Target, an ABC transporter substrate-binding protein from Alphaproteobacteria: MFIYNKMLVPEAQQPKSFAQFANLAQENRARWRNKLTSYGAHNGGFGYSANFGFVQKHGDQAWEWFKQIAPAQPRWERSGGPMTEKVTSGEYAAGWFVSAITFWPRLNDPARARVLGWNFIEDGQLVILRGMAIPKGARNVNAAKLMLDYIASAEGQRAFGRGGLTPARPDIRPGEGIRHTFSSISEAVGGEKNIAFIDYNPAMLEQYQPFIDRWKQAYGVS

Starting design, a 63-residue minibinder: MKESLKKLLEVLIEVMQEFGDEDFGYELIQEQVKYLERNGKKFEDVTDDDLVEIKKELIEFVS

This is the structural model for those sequences.
């Protein structure tokens, strides 16, 4: 999702789509120099998964948008906590691909909620659907299965949603501490065609180094 | 059993809220299982002290 400081980003410049965001970043590159943040694809974790999933959805168009953003000299963070805190303080004006699990709990603080705004990415909202799947060739499968069965239960998925994760079960709805589900996000962005799935497929693993090299080239990262 | 699984899930969620990404998966569960095996424990034997140690190890794993 996008996040932004409501005191620094006027309503007309609050991003709702990645196409719009790329144009805004290009047009405001001087004013937003060093003020935009996201995960680095090269520094591990969610940054690679988010960027790979988004490029899988949009192909060459995603690379052109990254090149439009690059002149604003974004600041690369390793995790969503620092991104959210620095957008709150005004060190950053806005961020993209921010993870829901780090962001939603911070909105429970009224002081942060006054400063922080957010939007889903209307043309490619990232969603993880396979984070609980057992990988082929996994170790300790029997020992982990009790935990996986609990996570998949209605009780486990409700705990997930209250924690700020995205429940996938169709019988779980927003409310009672659950901000969003897969179904509510899909509706908010105009259907599943506007979801960028993060799917841990073999291509993601096999293409790691070439993807990182291209990502660094697009953003001018050394 | 169920109460222990609930507490272990709460620890996973807390780690993800503080330091993790939505890129949560089998690996975090596997780290909990490794802790229990290393300490000769089943899920039903998990104590509050274990939950504190597990949380520290999960934070280190995602950091």
């Amino acid at each position: 999702m996008f996040i932004y400081n409501k005191m620094l980003v006027p309503e007309a410049q609050q991003p709702k789509s990645f196409a719009q965001f790329a144009n805004l970043a290009q047009e405001n590159r001087a004013r937003w120099r060093n003020k935009l943040t996201s995960y680095g694809a090269h520094n591990g974790g969610f940054g690679y998964s988010a960027n790979f999933g988004f490029v899988q959805k949009h192909g060459d168009q995603a690379w052109e948008w990254f090149k439009q953003i690059a002149p604003a000299q974004p600041r690369w963070e390793r995790s969503g906590g620092p991104m959210t805190e620095k957008v709150t303080s005004g060190e950053y004006a806005a961020g993209w691909f921010v993870s829901a699990i780090t962001f939603w709990p911070r909105l429970n603080d009224p002081a942060r909620a006054r400063v922080l705004g957010w939007n889903f990415i209307e043309d490619g909202q990232l969603v993880i659907l396979r984070g609980m799947a057992i990988p082929k060739g996994a170790r300790n499968v029997n020992a982990a299965k009790l935990m996986l069965d609990y996570i998949a239960s209605a009780e486990g998925q409700r705990a997930f949603g209250r924690g700020g994760l995205t429940p996938a079960r169709p019988d779980i709805r927003p409310g009672e501490g659950i901000r969003h589900t897969f179904s509510s996000i899909s509706e908010a962005v105009g259907g599943e065609k506007n979801i960028a799935f993060i799917d841990y497929n073999p291509a993601m693993l096999e293409q790691y180094q070439p993807f990182i090299d291209r990502w660094k080239q697009a953003y001018g990262v050394s | 059993m169920k109460e222990s699984l609930k507490k272990l899930l709460e620890v996973l969620i807390e780690v993800m809220q503080e330091f993790g990404d939505e890129d949560f998966g089998y690996e975090l569960i596997q780290e909990q299982v490794k802790y229990l095996e290393r300490n000769g424990k089943k899920f039903e034997d998990v104590t509050d002290d274990d939950l504190v140690e597990i949380k520290k190890e999960l934070i280190e794993f995602v950091s």

The binder's first helix lies along target Leu146, Met147, Tyr150 and Phe160, and its second covers Ala144, Leu148 and the loop around Pro135. The loop between the helices reaches toward target Phe46 and Tyr200. All structures and binding effects here are computed predictions, not measurements. Substituted residues always belong to the binder, and the partners they touch to the target.

## Round 1: positions 5, 13 and 18

What follows from Leu5 to Tyr, Ile13 to Asn and Glu18 to Asp? Leu5 rests on target Leu146, Met147 and Tyr150, Ile13 on Ala159, Phe160 and Gly163, and Glu18 has no steady partner.

The predicted loss is large, and the start remains the running best. No reliable bound arrangement emerges. Disturbing two hydrophobic contacts at once is a plausible cause.

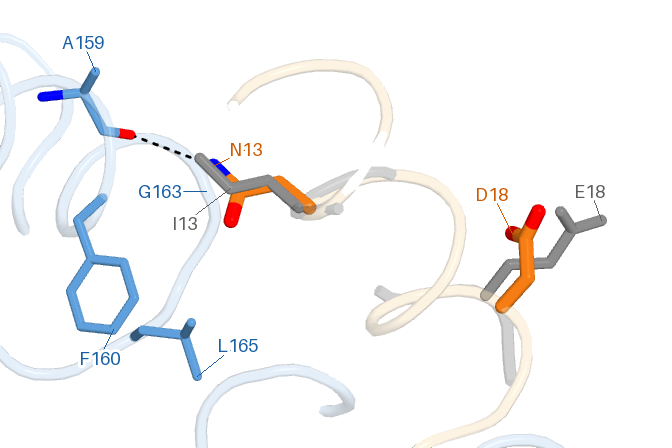
Ile13 to Asn and Glu18 to Asp near target Ala159, Phe160 and Leu165, with old side chains gray, new ones orange and target residues blue. Dashes in these pictures mark polar contacts in a single prediction; the discussion ignores those that don't recur across predictions.

## Round 2: positions 9, 25 and 26

How do Leu9 to Gln, Gly25 to Val and Tyr26 to Phe fare? Leu9 touches target Tyr150, Ile151, Gly156 and Phe160, while Gly25 grazes Gly131. Tyr26 fills a patch around Ile134, Pro135 and Leu148 and hydrogen-bonds to the Arg139 backbone.

The predicted effect is positive, making this the running best. Gln9 keeps leucine's partners and bonds to the Gly156 backbone, Val25 reaches Phe160, and Phe26 retains most of the patch without the hydrogen bond. Valine may help by adding nonpolar surface and favoring a helix more than glycine does.

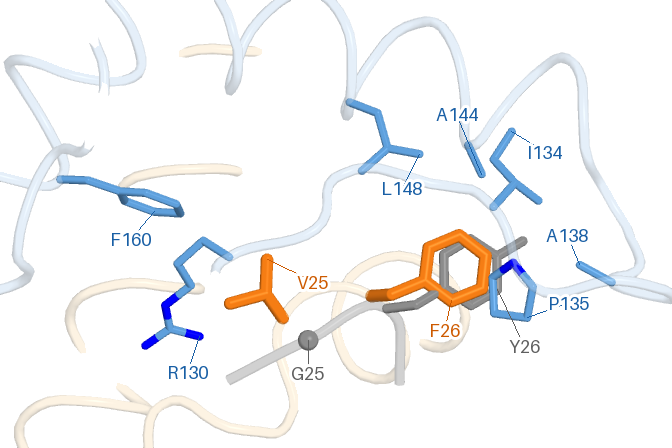
Tyr26 to Phe and Gly25 to Val, with target Ile134, Pro135, Leu148 and Phe160.

## Round 3: positions 6 and 26

What about Lys6 to Arg with Phe26 to Val? Lys6 leans on target Tyr150, and Phe26 on Ile134, Pro135, Ala138 and Leu148.

The prediction barely moves, so the running best stands. Arg6 keeps Tyr150, Val26 trades the patch for Met132, and binder Val25 leaves Phe160. A new salt bridge from binder Glu37 to target Arg139 may offset the lost packing.

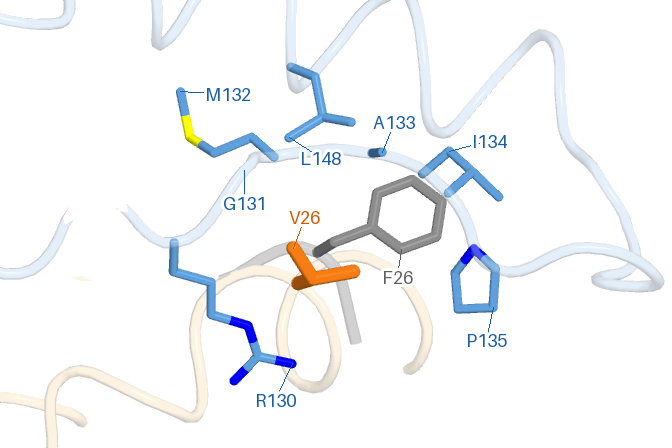
Phe26 to Val beside target Met132, Ile134, Pro135 and Leu148.

## Round 4: positions 8, 16 and 23

What do Leu8 to Met, Met16 to Phe and Asp23 to Glu bring? Leu8 touches target Met147, Met16 touches Phe160 and Leu165, and Asp23 hydrogen-bonds to Ser49 and Tyr200.

The predicted effect is neutral, and none is kept. Met8 and Phe16 hold the same partners, while Glu23 rests on Tyr200 and bonds to Arg130 through its own backbone. Each preserves its hydrophobic or acidic character, which probably explains the tolerance.

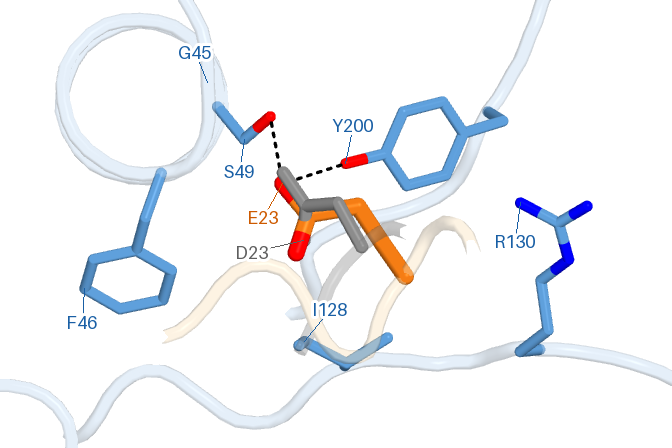
Asp23 to Glu among target Ser49, Arg130 and Tyr200.

## Round 5: positions 22 and 43

Where do Glu22 to Asp and Phe43 to Tyr lead? Glu22 hydrogen-bonds to target Ser99 and lies against Ile101, Ile128 and Leu165. Phe43 sits on Ala143 and Leu146.

A predicted gain carries both into the running best. Asp22 moves to Gly45 and Phe46, bonding to the Phe46 backbone, although binder Asp23 loses its hydrogen bonds. Tyr43 keeps its packing, adds Met147 and bonds to the Ala143 backbone. Either that bond or moving a charge away from hydrophobic residues could account for the gain.

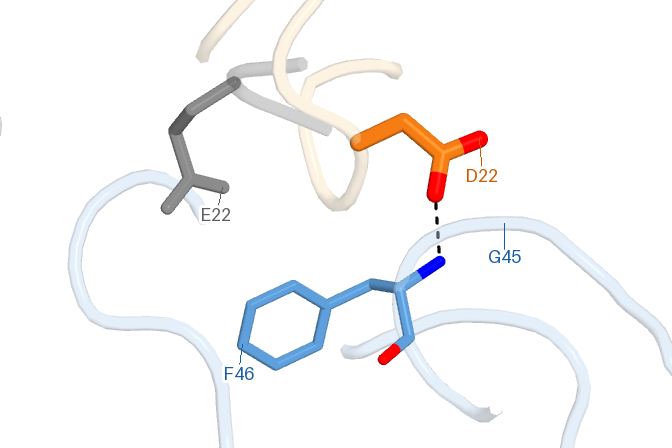
Glu22 to Asp near target Gly45 and Phe46, with the old binder overlaid on the new pose.

## Round 6: positions 9 and 26

How does the interface take Gln9 to Val and Phe26 to Trp? Gln9 bonds to the target Gly156 backbone amid Tyr150, Ile151 and Phe160, and Phe26 covers the Pro135 patch.

The predicted effect is negative, and both are dropped. Val9 adds Met147 but loses Gly156, while the larger Trp26 finds no new partner. Short, branched valine may suit this helical position poorly.

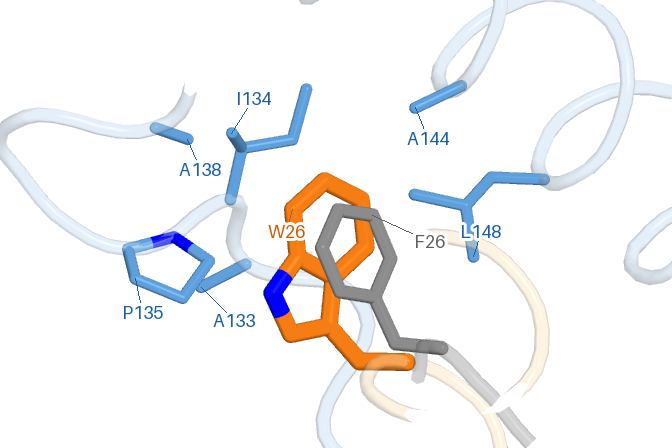
Phe26 to Trp against target Ile134, Pro135, Ala138 and Leu148.

## Round 7: positions 9, 34 and 37

What comes of Gln9 to Leu, Lys34 to Asp and Glu37 to Ala? Gln9 still bonds to target Gly156, Lys34 has no regular partner, and Glu37 hydrogen-bonds to Asn140.

Together they give a predicted gain and become the running best. Leu9 recovers its original packing. Asp34 forms a salt bridge with Arg139 and takes over the Asn140 bond, which Ala37 gives up. An acid likely suits the neighboring arginine better than lysine does, though leucine's hydrophobic fit may contribute too.

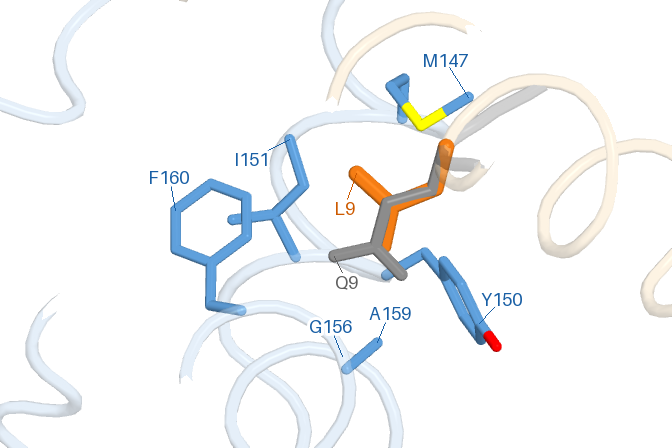
Gln9 to Leu among target Tyr150, Ile151, Gly156 and Phe160.

## Round 8: positions 21, 23 and 26

What happens with Asp21 to Asn, Asp23 to Asn and Phe26 to Tyr? Asp21 now hydrogen-bonds to target Tyr39, Thr102 and the Gly80 backbone. Asp23 forms a salt bridge with Arg130, and Phe26 occupies its usual patch.

This is a predicted loss, so the running best holds. Asn21 touches only Phe46, Asn23 only Tyr200, and Tyr26 loses Ala138 and Ala144. The loop's polar contacts seem to depend on charges that the amides lack.

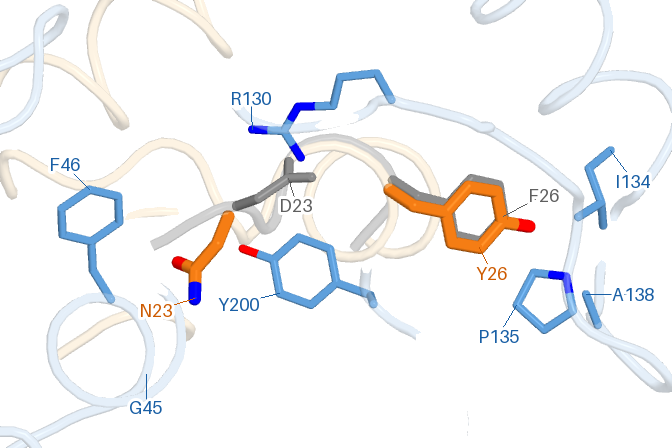
Phe26 to Tyr and Asp23 to Asn, with target Arg130, Pro135 and Tyr200.

## Round 9: positions 13 and 16

How about Ile13 to Asn paired with Met16 to Val? Ile13 lies on target Ala159, Phe160 and Gly163, and Met16 on Ile101.

The predicted effect is strongly negative, and neither stays. Val16 keeps Ile101, while Asn13 bonds to the Ala159 backbone but leaves Phe160. Binder Asp21 also loses contacts. Asn13 featured in round 1 too, suggesting that a hydrogen bond cannot replace hydrophobic packing here.

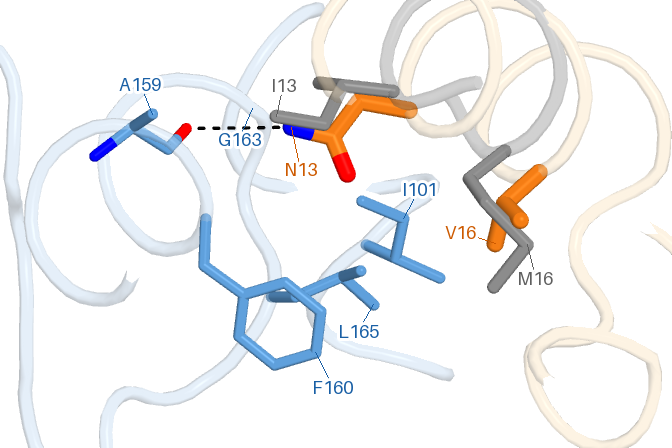
Ile13 to Asn and Met16 to Val near target Ile101, Ala159 and Phe160.

## Round 10: positions 5, 33 and 43

What results from Leu5 to Met, Val33 to Gln and Tyr43 to Glu? Leu5 touches target Met147 and Tyr150, and Val33 touches Asn140, Ala143 and Ala144. Tyr43 covers Leu146 and bonds to the Ala143 backbone.

A large predicted loss leaves the running best in place. Met5 keeps its partners and adds Leu146, but Gln33 loses Ala144 and Glu43 only brushes Ala143. The two polar replacements probably match this nonpolar surface badly.

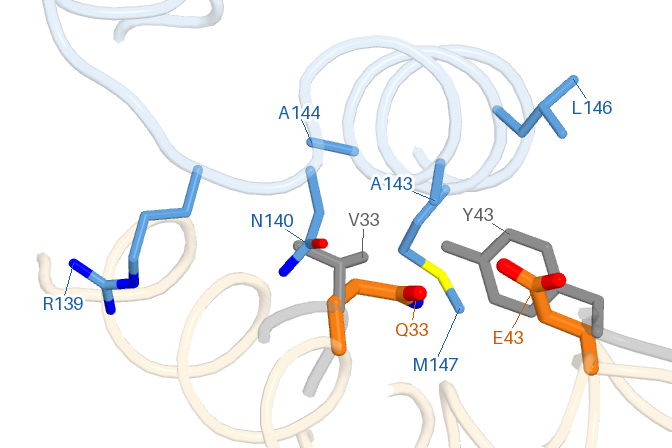
Val33 to Gln and Tyr43 to Glu beside target Ala143, Ala144 and Leu146.

## Round 11: positions 22, 29 and 33

What is the effect of Asp22 to Asn, Ile29 to Met and Val33 to Glu? Asp22 lies on target Gly45 and Phe46 and bonds to Tyr200. Ile29 contacts Ala144, Met147, Leu148 and Ile151, and Val33 shares Ala144.

The predicted loss is again large, and the set is discarded. Asn22 shifts to Leu165, Met29 keeps only Met147 and Leu148, and Glu33 slips off Ala144. Compact hydrophobic side chains appear to fit best around that alanine.

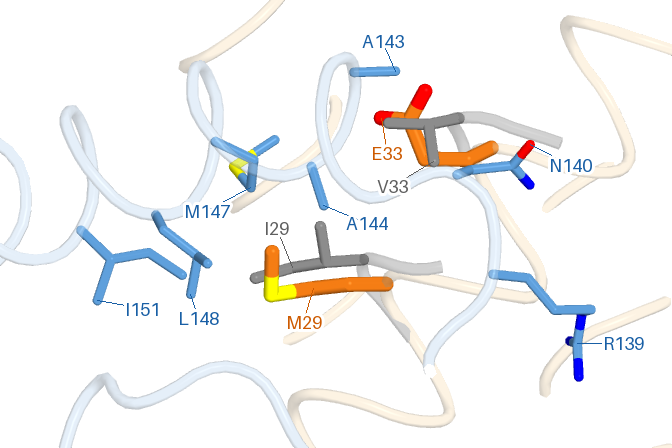
Ile29 to Met and Val33 to Glu, with target Ala144, Met147, Leu148 and Ile151.

## Round 12: positions 22, 26 and 43

How do Asp22 to Gln, Phe26 to Tyr and Tyr43 to Glu combine? Asp22 bonds to target Tyr200, Phe26 covers the Pro135 patch, and Tyr43 bonds to Ala143.

Their predicted effect is negative, with no change to the running best. Gln22 merely skims Gly45 and Phe46, Tyr26 loses Ala138 and Ala144, and Glu43 touches Ala143 and Leu146 without the bond. Any of these weakened contacts could be responsible.

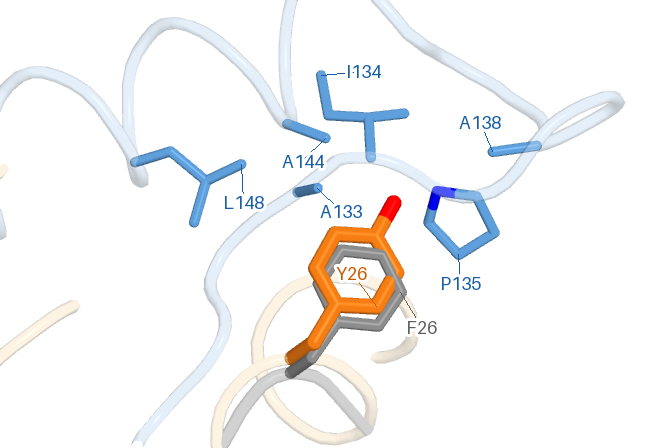
Phe26 to Tyr near target Ile134, Pro135, Ala138 and Ala144.

## Round 13: positions 6 and 21

What do Lys6 to Arg and Asp21 to Gln do? Lys6 rests on target Tyr150, while Asp21 bonds to Tyr39, Gly80 and Thr102.

The pair brings a predicted loss and is set aside. Arg6 keeps Tyr150, but Gln21 swaps those bonds for one to the Phe46 backbone, and binder Asp22 leaves Gly45 and Phe46. Since Arg6 appeared in a neutral round, Gln21 is the likelier cause.

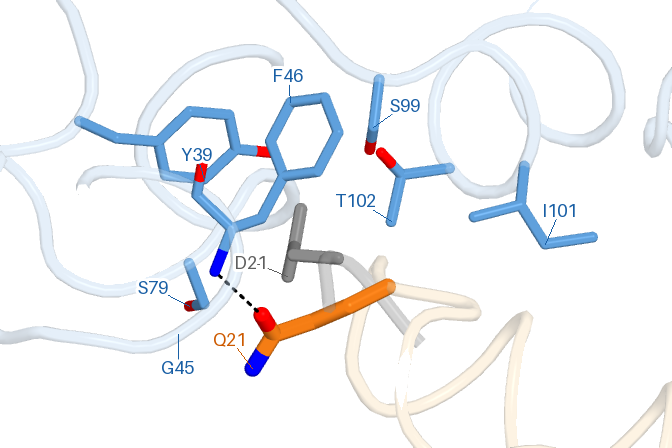
Asp21 to Gln among target Tyr39, Phe46 and Thr102.

## Round 14: positions 21, 26 and 30

And Asp21 to Gln with Phe26 to Val and Gln30 to Met? Asp21 holds its hydrogen-bond network, Phe26 its patch, and Gln30 bonds to the target Arg139 backbone.

The running best survives another predicted loss. Gln21 makes only glancing contacts, Val26 moves to Met132, and Met30 trades Arg139 for Ala144. The missing hydrogen bonds may matter most, given that Val26 was tolerated earlier.

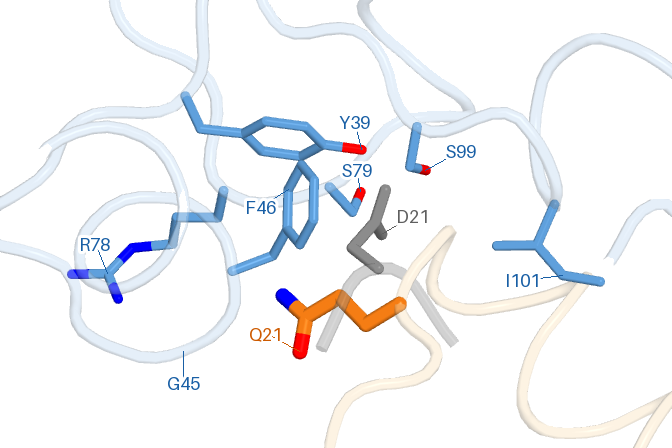
Asp21 to Gln near target Tyr39, Phe46, Arg78 and Ser99.

## Round 15: positions 2, 34 and 43

What follows Lys2 to Glu, Asp34 to Glu and Tyr43 to Gln? Lys2 forms a salt bridge with target Glu155, Asp34 another with Arg139, and Tyr43 covers Ala143 and Leu146.

The predicted effect is sharply negative, and nothing is carried forward. With no dependable pose, the new contacts are unknown. Repulsion between Glu2 and target Glu155 is plausible, as is a cost from removing the ring at position 43.

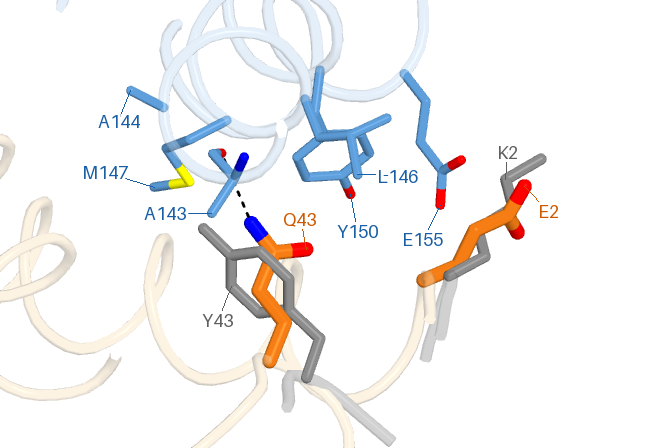
Tyr43 to Gln and Lys2 to Glu, with target Ala143, Leu146, Tyr150 and Glu155.

## Round 16: positions 23 and 43

How do Asp23 to Ser and Tyr43 to Asn turn out? Asp23 pairs with target Arg130 and touches Ile128 and Tyr200, while Tyr43 lies over Ala143 and Leu146.

The result is a predicted loss, and both are rejected. Ser23 retains only Tyr200, and Asn43 keeps the Ala143 backbone bond without the packing. The salt bridge, the ring or both probably matter.

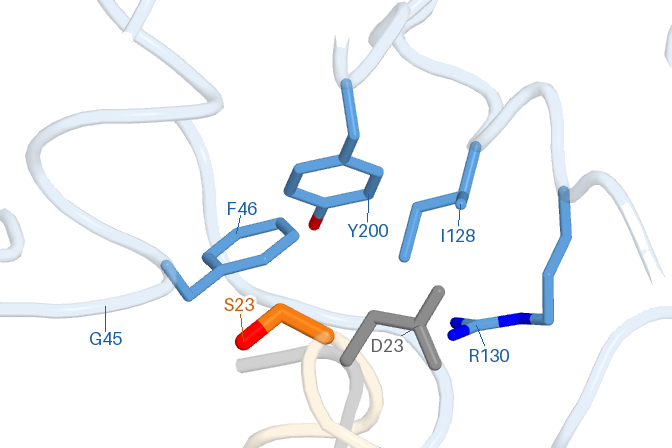
Asp23 to Ser beside target Ile128, Arg130 and Tyr200.

## What the target wants

The best design overall comes from round 7, with a large predicted gain over the start: MKESLKKLLEVLIEVMQEFGDDDFVFELIQEQVDYLARNGKKYEDVTDDDLVEIKKELIEFVS

It carries Asp22, Val25, Phe26, Asp34, Ala37 and Tyr43, with Leu9 restored.

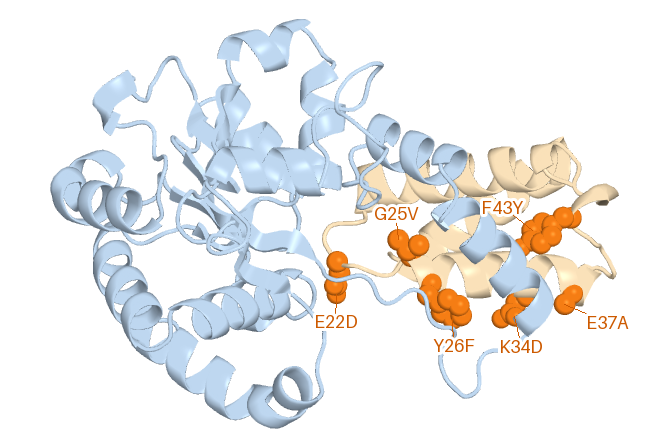
The final complex, target pale blue and binder pale orange, with side chains that differ from the start as orange spheres.

Every round combined substitutions, so individual preferences are inferences. The predictions favor a hydrophobic face of binder Leu5, Leu9, Ile13, Val25, Ile29 and Val33 against the target surface from Ala143 to Phe160. Phe26 suits the Pro135 patch, although valine was once tolerated, and Tyr43 offers both a ring and a hydrogen bond at Ala143.

Around that face, they favor aspartates at binder positions 21 to 23, facing target Tyr39, Thr102, Tyr200 and Arg130. Binder Gln30 and Asp34 suit target Arg139, and Lys2 complements Glu155. They argue against polar residues at binder positions 13 and 33, removing the ring at 43, and neutralizing the loop's acids.